# Reading substitutions in a nanobody against ORF54

Target, ORF54: MPMYTLENYLSTSAEDAKTSLKDLLVSNPEQALTMANSILEATKDSEGRKTLRKTASSIARQATKTISNHGGQNARS

Starting nanobody (numbered sequentially, without an antibody scheme): QVQLQESGGGLVQAGGSLRLSCAASGSISSIDVMGWYRQAPGKQRELVAHSLKSGSTRYADSVKGRFTISRDNAKNTVYLQMNSLKPEDTAVYYCNALIFLSSGGVDNYWGQGTQVTVSS

Here is the predicted structure of the unmutated complex.
Amino acid sequence: MPMYTLENYLSTSAEDAKTSLKDLLVSNPEQALTMANSILEATKDSEGRKTLRKTASSIARQATKTISNHGGQNARS
Amino acid sequence: QVQLQESGGGLVQAGGSLRLSCAASGSISSIDVMGWYRQAPGKQRELVAHSLKSGSTRYADSVKGRFTISRDNAKNTVYLQMNSLKPEDTAVYYCNALIFLSSGGVDNYWGQGTQVTVSS
Repeated sequence: MPMYTLENYLSTSAEDAKTSLKDLLVSNPEQALTMANSILEATKDSEGRKTLRKTASSIARQATKTISNHGGQNARS
Repeated sequence: QVQLQESGGGLVQAGGSLRLSCAASGSISSIDVMGWYRQAPGKQRELVAHSLKSGSTRYADSVKGRFTISRDNAKNTVYLQMNSLKPEDTAVYYCNALIFLSSGGVDNYWGQGTQVTVSS
């Protein structure tokens, strides 16, 4: 059962977390953004989670672009 | 060890409000992340809101501006104030608590869930 929970991302390998976050990004970019930012906040003092944090940052940036393309394209100035 | 008990769910009309509570056994101040997830029938459990020990909060975009998470450390309780409810908010709401271990692992606790039904 896929688990898009903060605990799962903090407990799984960085590679499995990346795969899961990419899947979430495709199916629900708003949830992907929210979860990526939650990971970053929860791990801001962690020394051993650099790869997870890099993935979360990338997912947050990608999710932001996806949301902007769907919701904000017509408001561009 | 932490045990979580949700309450405050029920049936409410669209546009209405509910306040969910999650009471924790033990000191809530030892919990690094308290949060709410929800699961509608046939759907994946999804994040609604998190509250970190630092006081930082995060919300799913679908509830931002309508829901507010807060903590009461004296009562070992976290709340989810849900305003302007929509039928799409219908789900079982679960409280979640995480404790970060010095070993690098995470202790994870779930409540049993409370049903929220929003009628149109």

Every structure and binding outcome described here comes from computation rather than from experiment.

## The CDR3 and CDR1 loops

The starting design is the first baseline. Its CDR3 residue Asn108 rests against target Glu7. Is complex formation favoured or disfavoured by N108Y?

Prediction: Disfavoured. The mutant cannot be placed on the target with confidence. A bulky aromatic ring may be too much for the space beside Glu7.

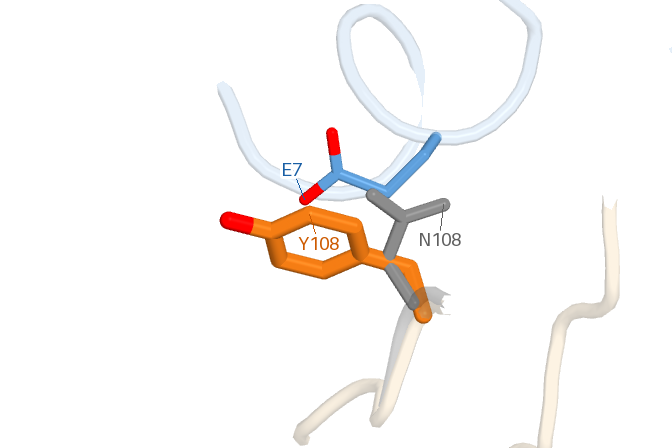
N108Y beside target Glu7, with the old side chain in gray, the new one in orange and the target in blue. Only one of the repeated predictions is pictured each time, with dashes for its possible hydrogen bonds; the description keeps to bonds found in a majority of the models.

Serine offers a smaller polar replacement for binder Asn108, next to the same target glutamate. What does N108S do to binding?

Prediction: Nothing notable; binding holds steady. Ser108 still touches Glu7 and also forms a hydrogen bond with it. Either small, neutral side chain seems to serve, and the baseline keeps asparagine.

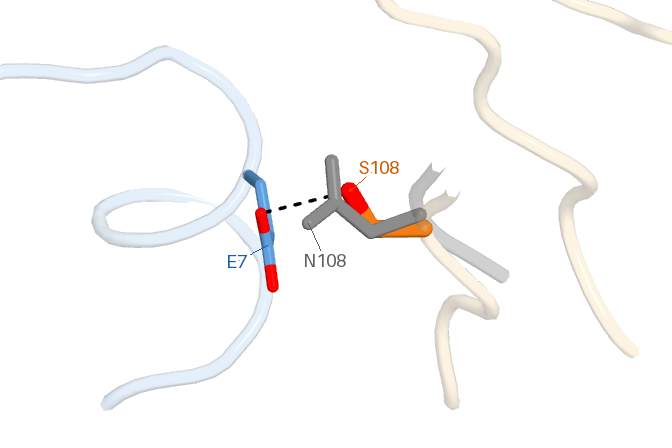
N108S beside target Glu7.

Also in CDR3, Phe100 lies against target Leu10 and Ala42. How would you characterise the effect of F100K on binding?

Prediction: Unfavourable; binding suffers. No reliable bound arrangement emerges. Leucine and alanine are nonpolar, so they probably offer nothing to offset the cost of drawing a charged lysine out of water.

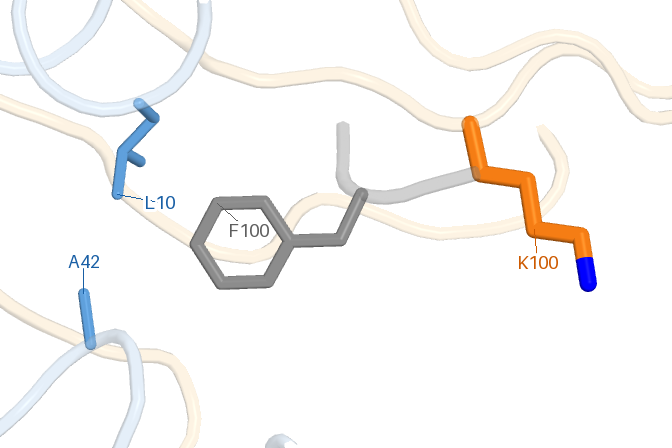
F100K with target Leu10 and Ala42.

In CDR1, Val33 touches target Leu6. Does V33K sacrifice binding strength?

Prediction: Yes, strength is sacrificed, and the binder's placement becomes uncertain. A long, charged side chain is likely a poor substitute for a compact hydrophobic one against leucine.

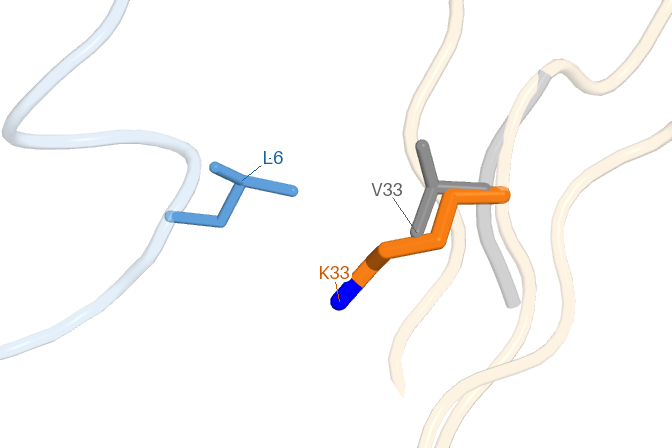
V33K beside target Leu6.

Leucine is another option for binder Phe100, whose ring meets target Leu10 and Ala42. Is binding diminished in the F100L mutant?

Prediction: No; it is greatly enhanced. Leu100 keeps the contact with Leu10 but gives up Ala42. Meanwhile, CDR2 gains contacts: His50 settles against target Ser38, Leu52 reaches target Ala42, and Ser54 hydrogen-bonds to target Glu41. A smaller side chain that remains hydrophobic may let this loop sit closer to the target helix. F100L joins the baseline.

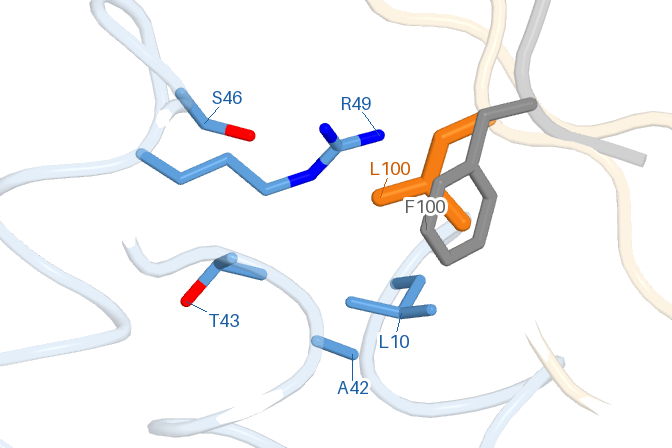
F100L with target Leu10, Ala42, Thr43, Ser46 and Arg49.

## CDR2 along the target helix

Binder Arg58 lies across target Asn37 and Ser38. Would you expect R58S to help this binder engage the target?

Prediction: No, it should hinder engagement severely. Ser58 forms a hydrogen bond with Ser38 but leaves Asn37 untouched. Binder Ser54 also loses its bond to target Glu41, and binder Leu100 comes away from target Leu10. The new hydrogen bond apparently cannot replace the surface that a larger side chain covers.

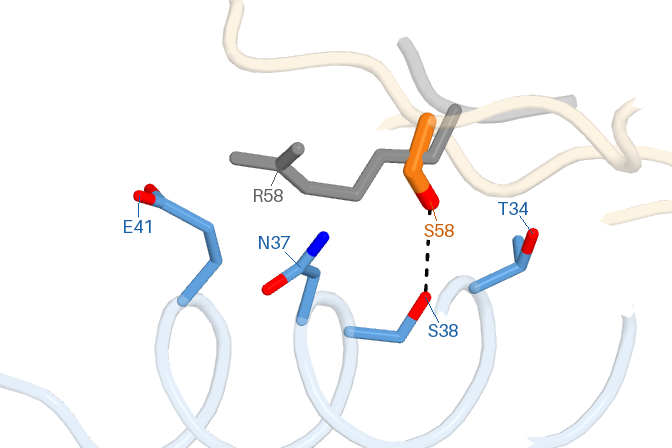
R58S with target Thr34, Asn37, Ser38 and Glu41.

Next along the binder, Tyr59 uses its backbone to hydrogen-bond to target Thr34. Does Y59E favour or disfavour complex formation?

Prediction: Formation is strongly disfavoured. Glu59 finds no lasting partner, and the binder shifts. Its Ser54 gains a contact with target Glu41, as do its Asn108 and Trp110 with target Glu7. However, framework residues Tyr37 and Leu47 lose their hydrogen bonds to target Leu6 and Gln31, and binder Gln44 leaves target Tyr4. Since glutamate has the same backbone, the tyrosine side chain may help hold this stretch in position.

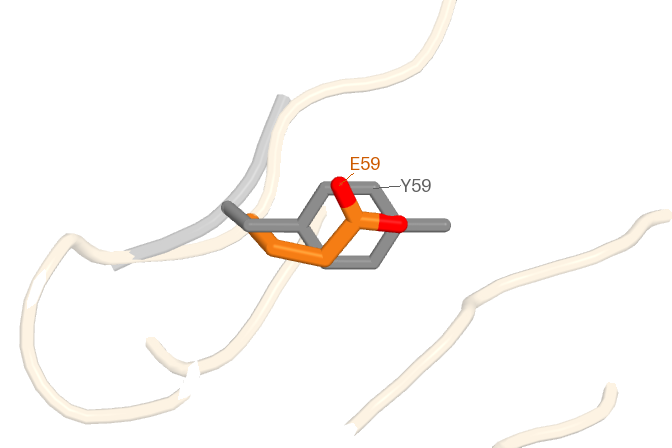
Close-up of Y59E on the binder.

Binder Ser56 both touches target Glu41 and hydrogen-bonds to it. What does S56N do to binding?

Prediction: It weakens binding. Asn56 makes the same kinds of contact with Glu41, so the contacts do not explain the difference.

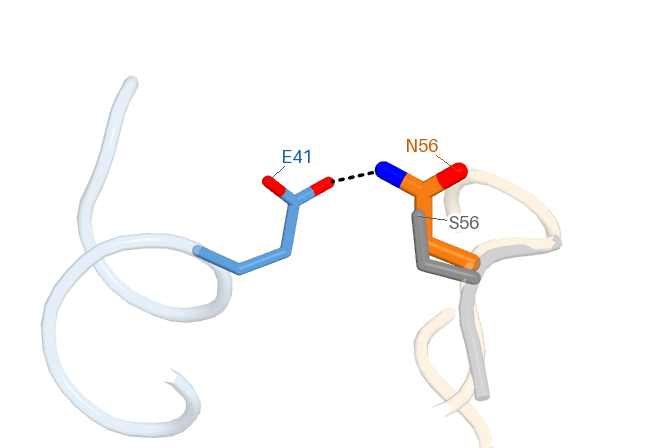
S56N beside target Glu41.

## Around target Leu6, Glu7 and Arg49

The baseline still carries F100L alone. Its CDR3 residue Leu98 nestles against target Leu6 and Glu7. How would you characterise the effect of L98Y?

Prediction: Very unfavourable; binding suffers badly. The modelled complex is too uncertain to assign new contacts. The large, rigid ring may not fit where leucine does.

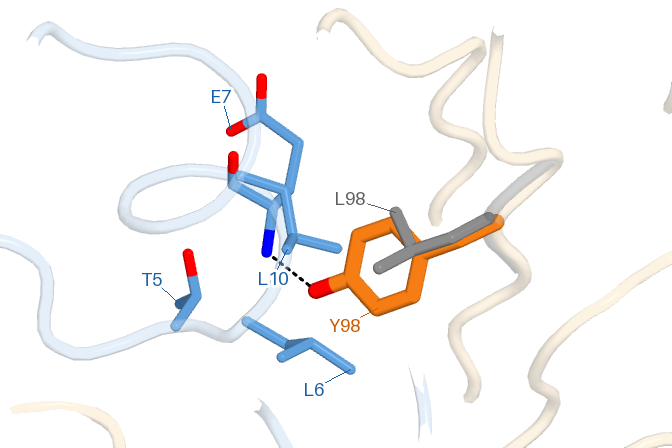
L98Y with target Thr5, Leu6, Glu7 and Leu10.

Binder Val33 also leans on target Leu6, and phenylalanine would keep the position hydrophobic. Does V33F sacrifice binding strength?

Prediction: Yes, a great deal of it. Phe33 retains Leu6 and reaches target Ala42, but binder Leu52 loses its own contact with that alanine. Binder Ser54 and Leu100 also lose their links to target Glu41 and Leu10. The ring probably crowds its neighbours. Together with V33K, this suggests that the site has little room for anything larger than valine.

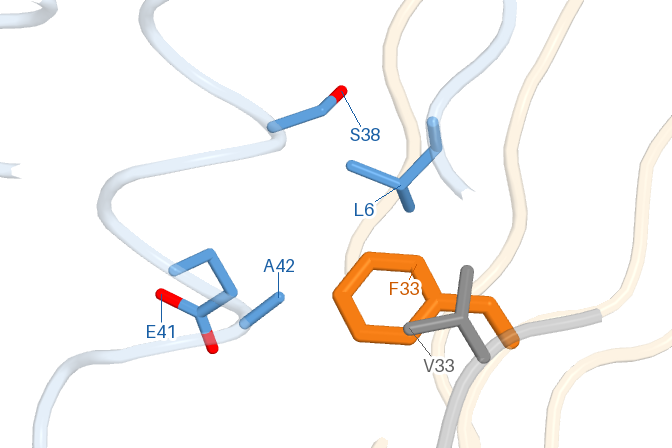
V33F with target Leu6, Ser38, Glu41 and Ala42.

Glutamine is fairly close in size to binder Leu98 and would bring an amide to its contact with target Leu6 and Glu7. Is binding diminished in the L98Q mutant?

Prediction: Yes, greatly diminished, with no dependable placement on the target. A polar group is probably costly to bury against Leu6.

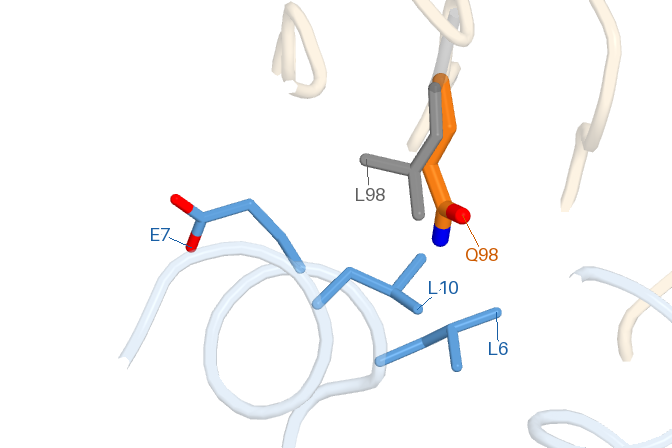
L98Q with target Leu6, Glu7 and Leu10.

Methionine would present target Leu6 and Glu7 with an unbranched hydrophobic chain in place of binder Leu98. Would you expect L98M to help the binder engage?

Prediction: No, it should hinder engagement severely. The model again settles on no convincing complex. Hydrophobicity alone appears insufficient here, and leucine's branched shape may matter as well.

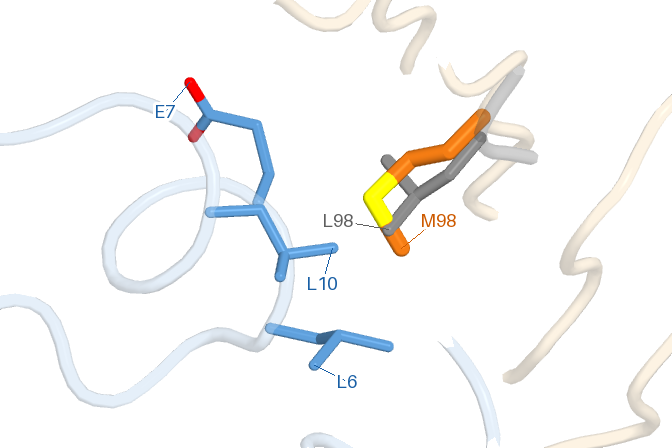
L98M with target Leu6, Glu7 and Leu10.

Further along CDR3, the backbone of Gly104 hydrogen-bonds to Arg49, in a loop of the target. Is complex formation favoured or disfavoured by G104T?

Prediction: Strongly disfavoured. Thr104 makes no persistent contact, and binder Gln44, Ser56 and Leu100 lose their packing against target Tyr4, Glu41 and Leu10, respectively. Glycine can adopt backbone angles that are difficult for threonine, so the substitution may reshape CDR3 and unsettle the wider interface.

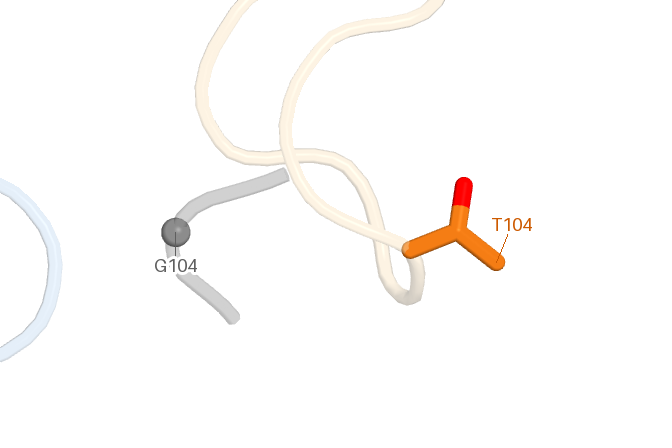
Close-up of G104T on the binder.

Binder Asn108 sits against target Glu7, and aspartate has nearly the same shape as asparagine. What does N108D do to binding?

Prediction: It weakens binding sharply, leaving the bound geometry unresolved. Repulsion between two negative charges is the likely cause. That fits the earlier mutants, in which small, neutral serine is tolerated and bulky tyrosine is not.

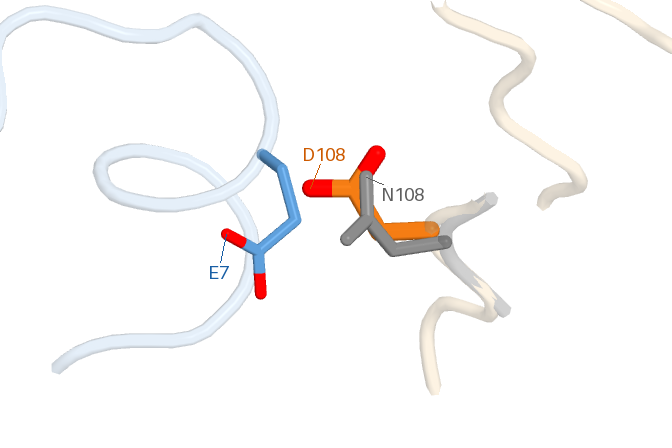
N108D beside target Glu7.

## Side-chain packing in CDR2 and CDR3

In the F100L baseline, binder Leu52 touches target Glu41 and Ala42. How would you characterise the effect of L52I on binding?

Prediction: Favourable; binding improves. Ile52 stays against Glu41 but no longer touches Ala42, so the contacts alone do not account for the gain. Moving the branch closer to the backbone may suit the local shape. L52I is carried forward, making the baseline L52I+F100L.

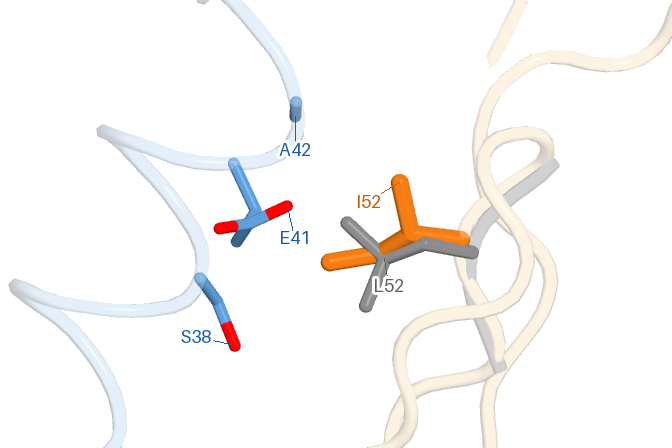
L52I with target Ser38, Glu41 and Ala42.

In this baseline, binder Arg58 rests only on target Asn37. Does R58I sacrifice binding strength?

Prediction: No, strength improves. Ile58 spreads its contacts over target Thr34, Asn37, Ser38 and Glu41. Relative to the baseline, binder Ile52 gains target Ala42, and binder Ser56 gains a hydrogen bond to target Glu41. In exchange, binder Tyr59 loses its backbone bond to target Thr34, and binder Leu100 and Gly105 lose contacts with target Arg49. Isoleucine seems to fit between neighbouring turns of the helix, where even polar residues offer carbon atoms to lean on. R58I joins the baseline.

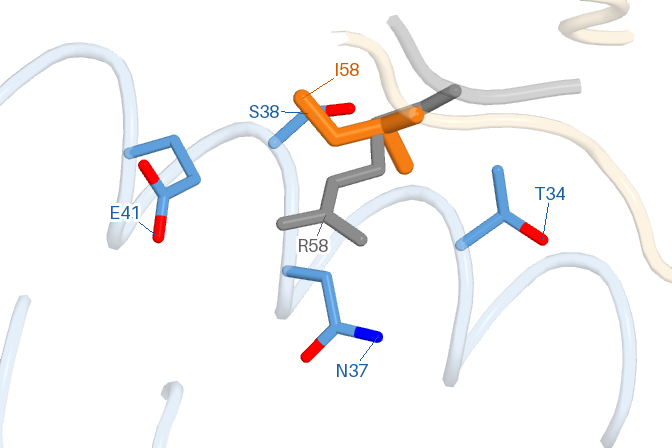
R58I with target Thr34, Asn37, Ser38 and Glu41.

Binder Leu98 still meets target Leu6 and Glu7, and glycine would remove its side chain altogether. Is binding diminished in the L98G mutant?

Prediction: Yes, greatly diminished. Gly98 has no stable contact with the target, and the binder moves to a different position. The substitution probably leaves a gap that leucine fills more closely than any replacement tried.

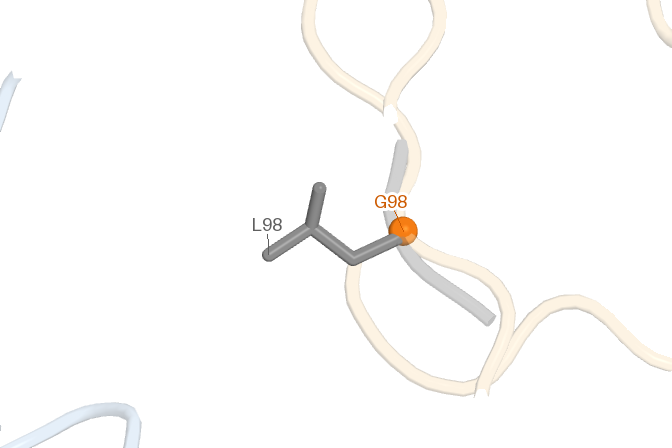
Close-up of L98G on the binder.

Binder Ile58 now spans target Thr34, Asn37, Ser38 and Glu41, all of them polar. Would you expect I58S to help the binder engage this surface?

Prediction: No, it should hinder engagement severely. Ser58 hydrogen-bonds to Ser38, and binder Tyr59 recovers its backbone bond to target Thr34, but the broad packing is gone. As with R58S, covering the helix appears to matter more than adding hydrogen bonds.

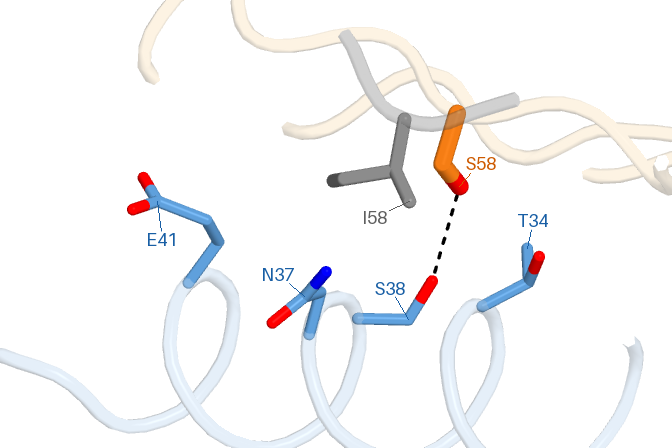
I58S with target Thr34, Asn37, Ser38 and Glu41.

In CDR2, His50 touches target Leu6 and Ser38 and hydrogen-bonds to the latter. Is complex formation favoured or disfavoured by H50P?

Prediction: Strongly disfavoured. The binder shifts, and Pro50 only grazes target Ile67. Binder Asp61 moves away from the like charge of target Glu30, but any relief is evidently too small to compensate. Proline's side chain cannot form the hydrogen bond, and its ring may also distort the backbone.

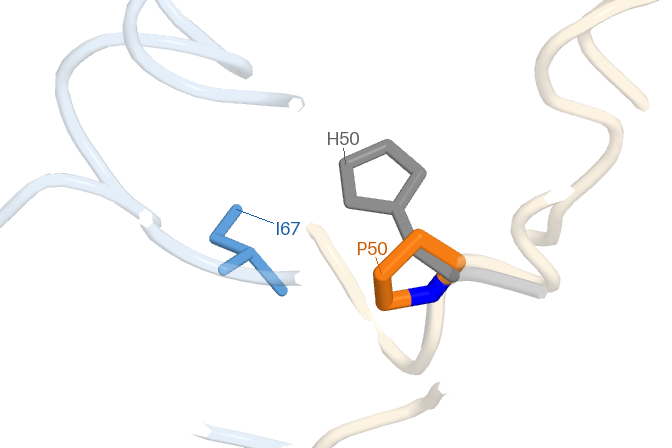
H50P with target Ile67.

## What ORF54 wants from a binder

The best design overall is L52I+R58I+F100L. It is predicted to bind far better than the starting nanobody, and its interface is modelled with confidence.

Final sequence: QVQLQESGGGLVQAGGSLRLSCAASGSISSIDVMGWYRQAPGKQRELVAHSIKSGSTIYADSVKGRFTISRDNAKNTVYLQMNSLKPEDTAVYYCNALILLSSGGVDNYWGQGTQVTVSS

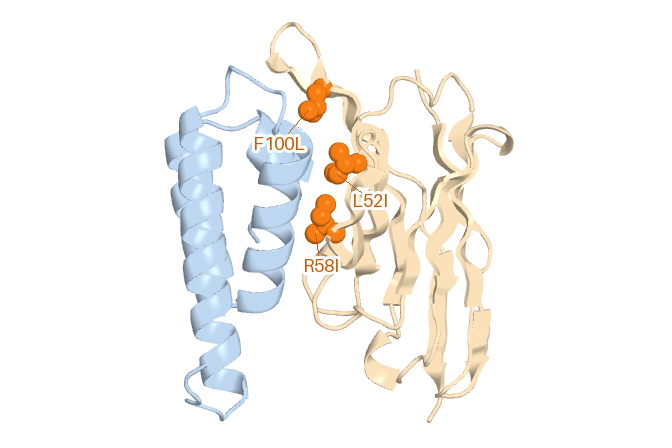
The whole final complex, with the target in pale blue, the binder in pale orange and the side chains of L52I+R58I+F100L as orange spheres.

Around target Leu6 and Leu10, the predictions favour branched hydrophobic side chains of closely matched size: Val33, Leu98 and Leu100 on the binder. Along the target helix from Thr34 to Ala42, they favour isoleucine at binder positions 52 and 58, with His50 and Ser56 supplying hydrogen bonds to target Ser38 and Glu41. They also favour keeping binder Tyr59 and Gly104, and a small, neutral polar residue at position 108.

The binder's framework contributes through Tyr37, Gln44, Glu46, Leu47, Asp61 and Trp110, and its Val106 touches target Leu10. These positions are not varied here, so their preferences remain unknown.

The predictions argue against aromatic bulk at binder positions 33, 98, 100 and 108, lysine against the target's leucines, and acidic residues at 59 or 108. They also disfavour serine at 58, proline at 50, and even modest changes such as L98M and S56N. On this target, a close fit of shape appears to count for more than an extra hydrogen bond.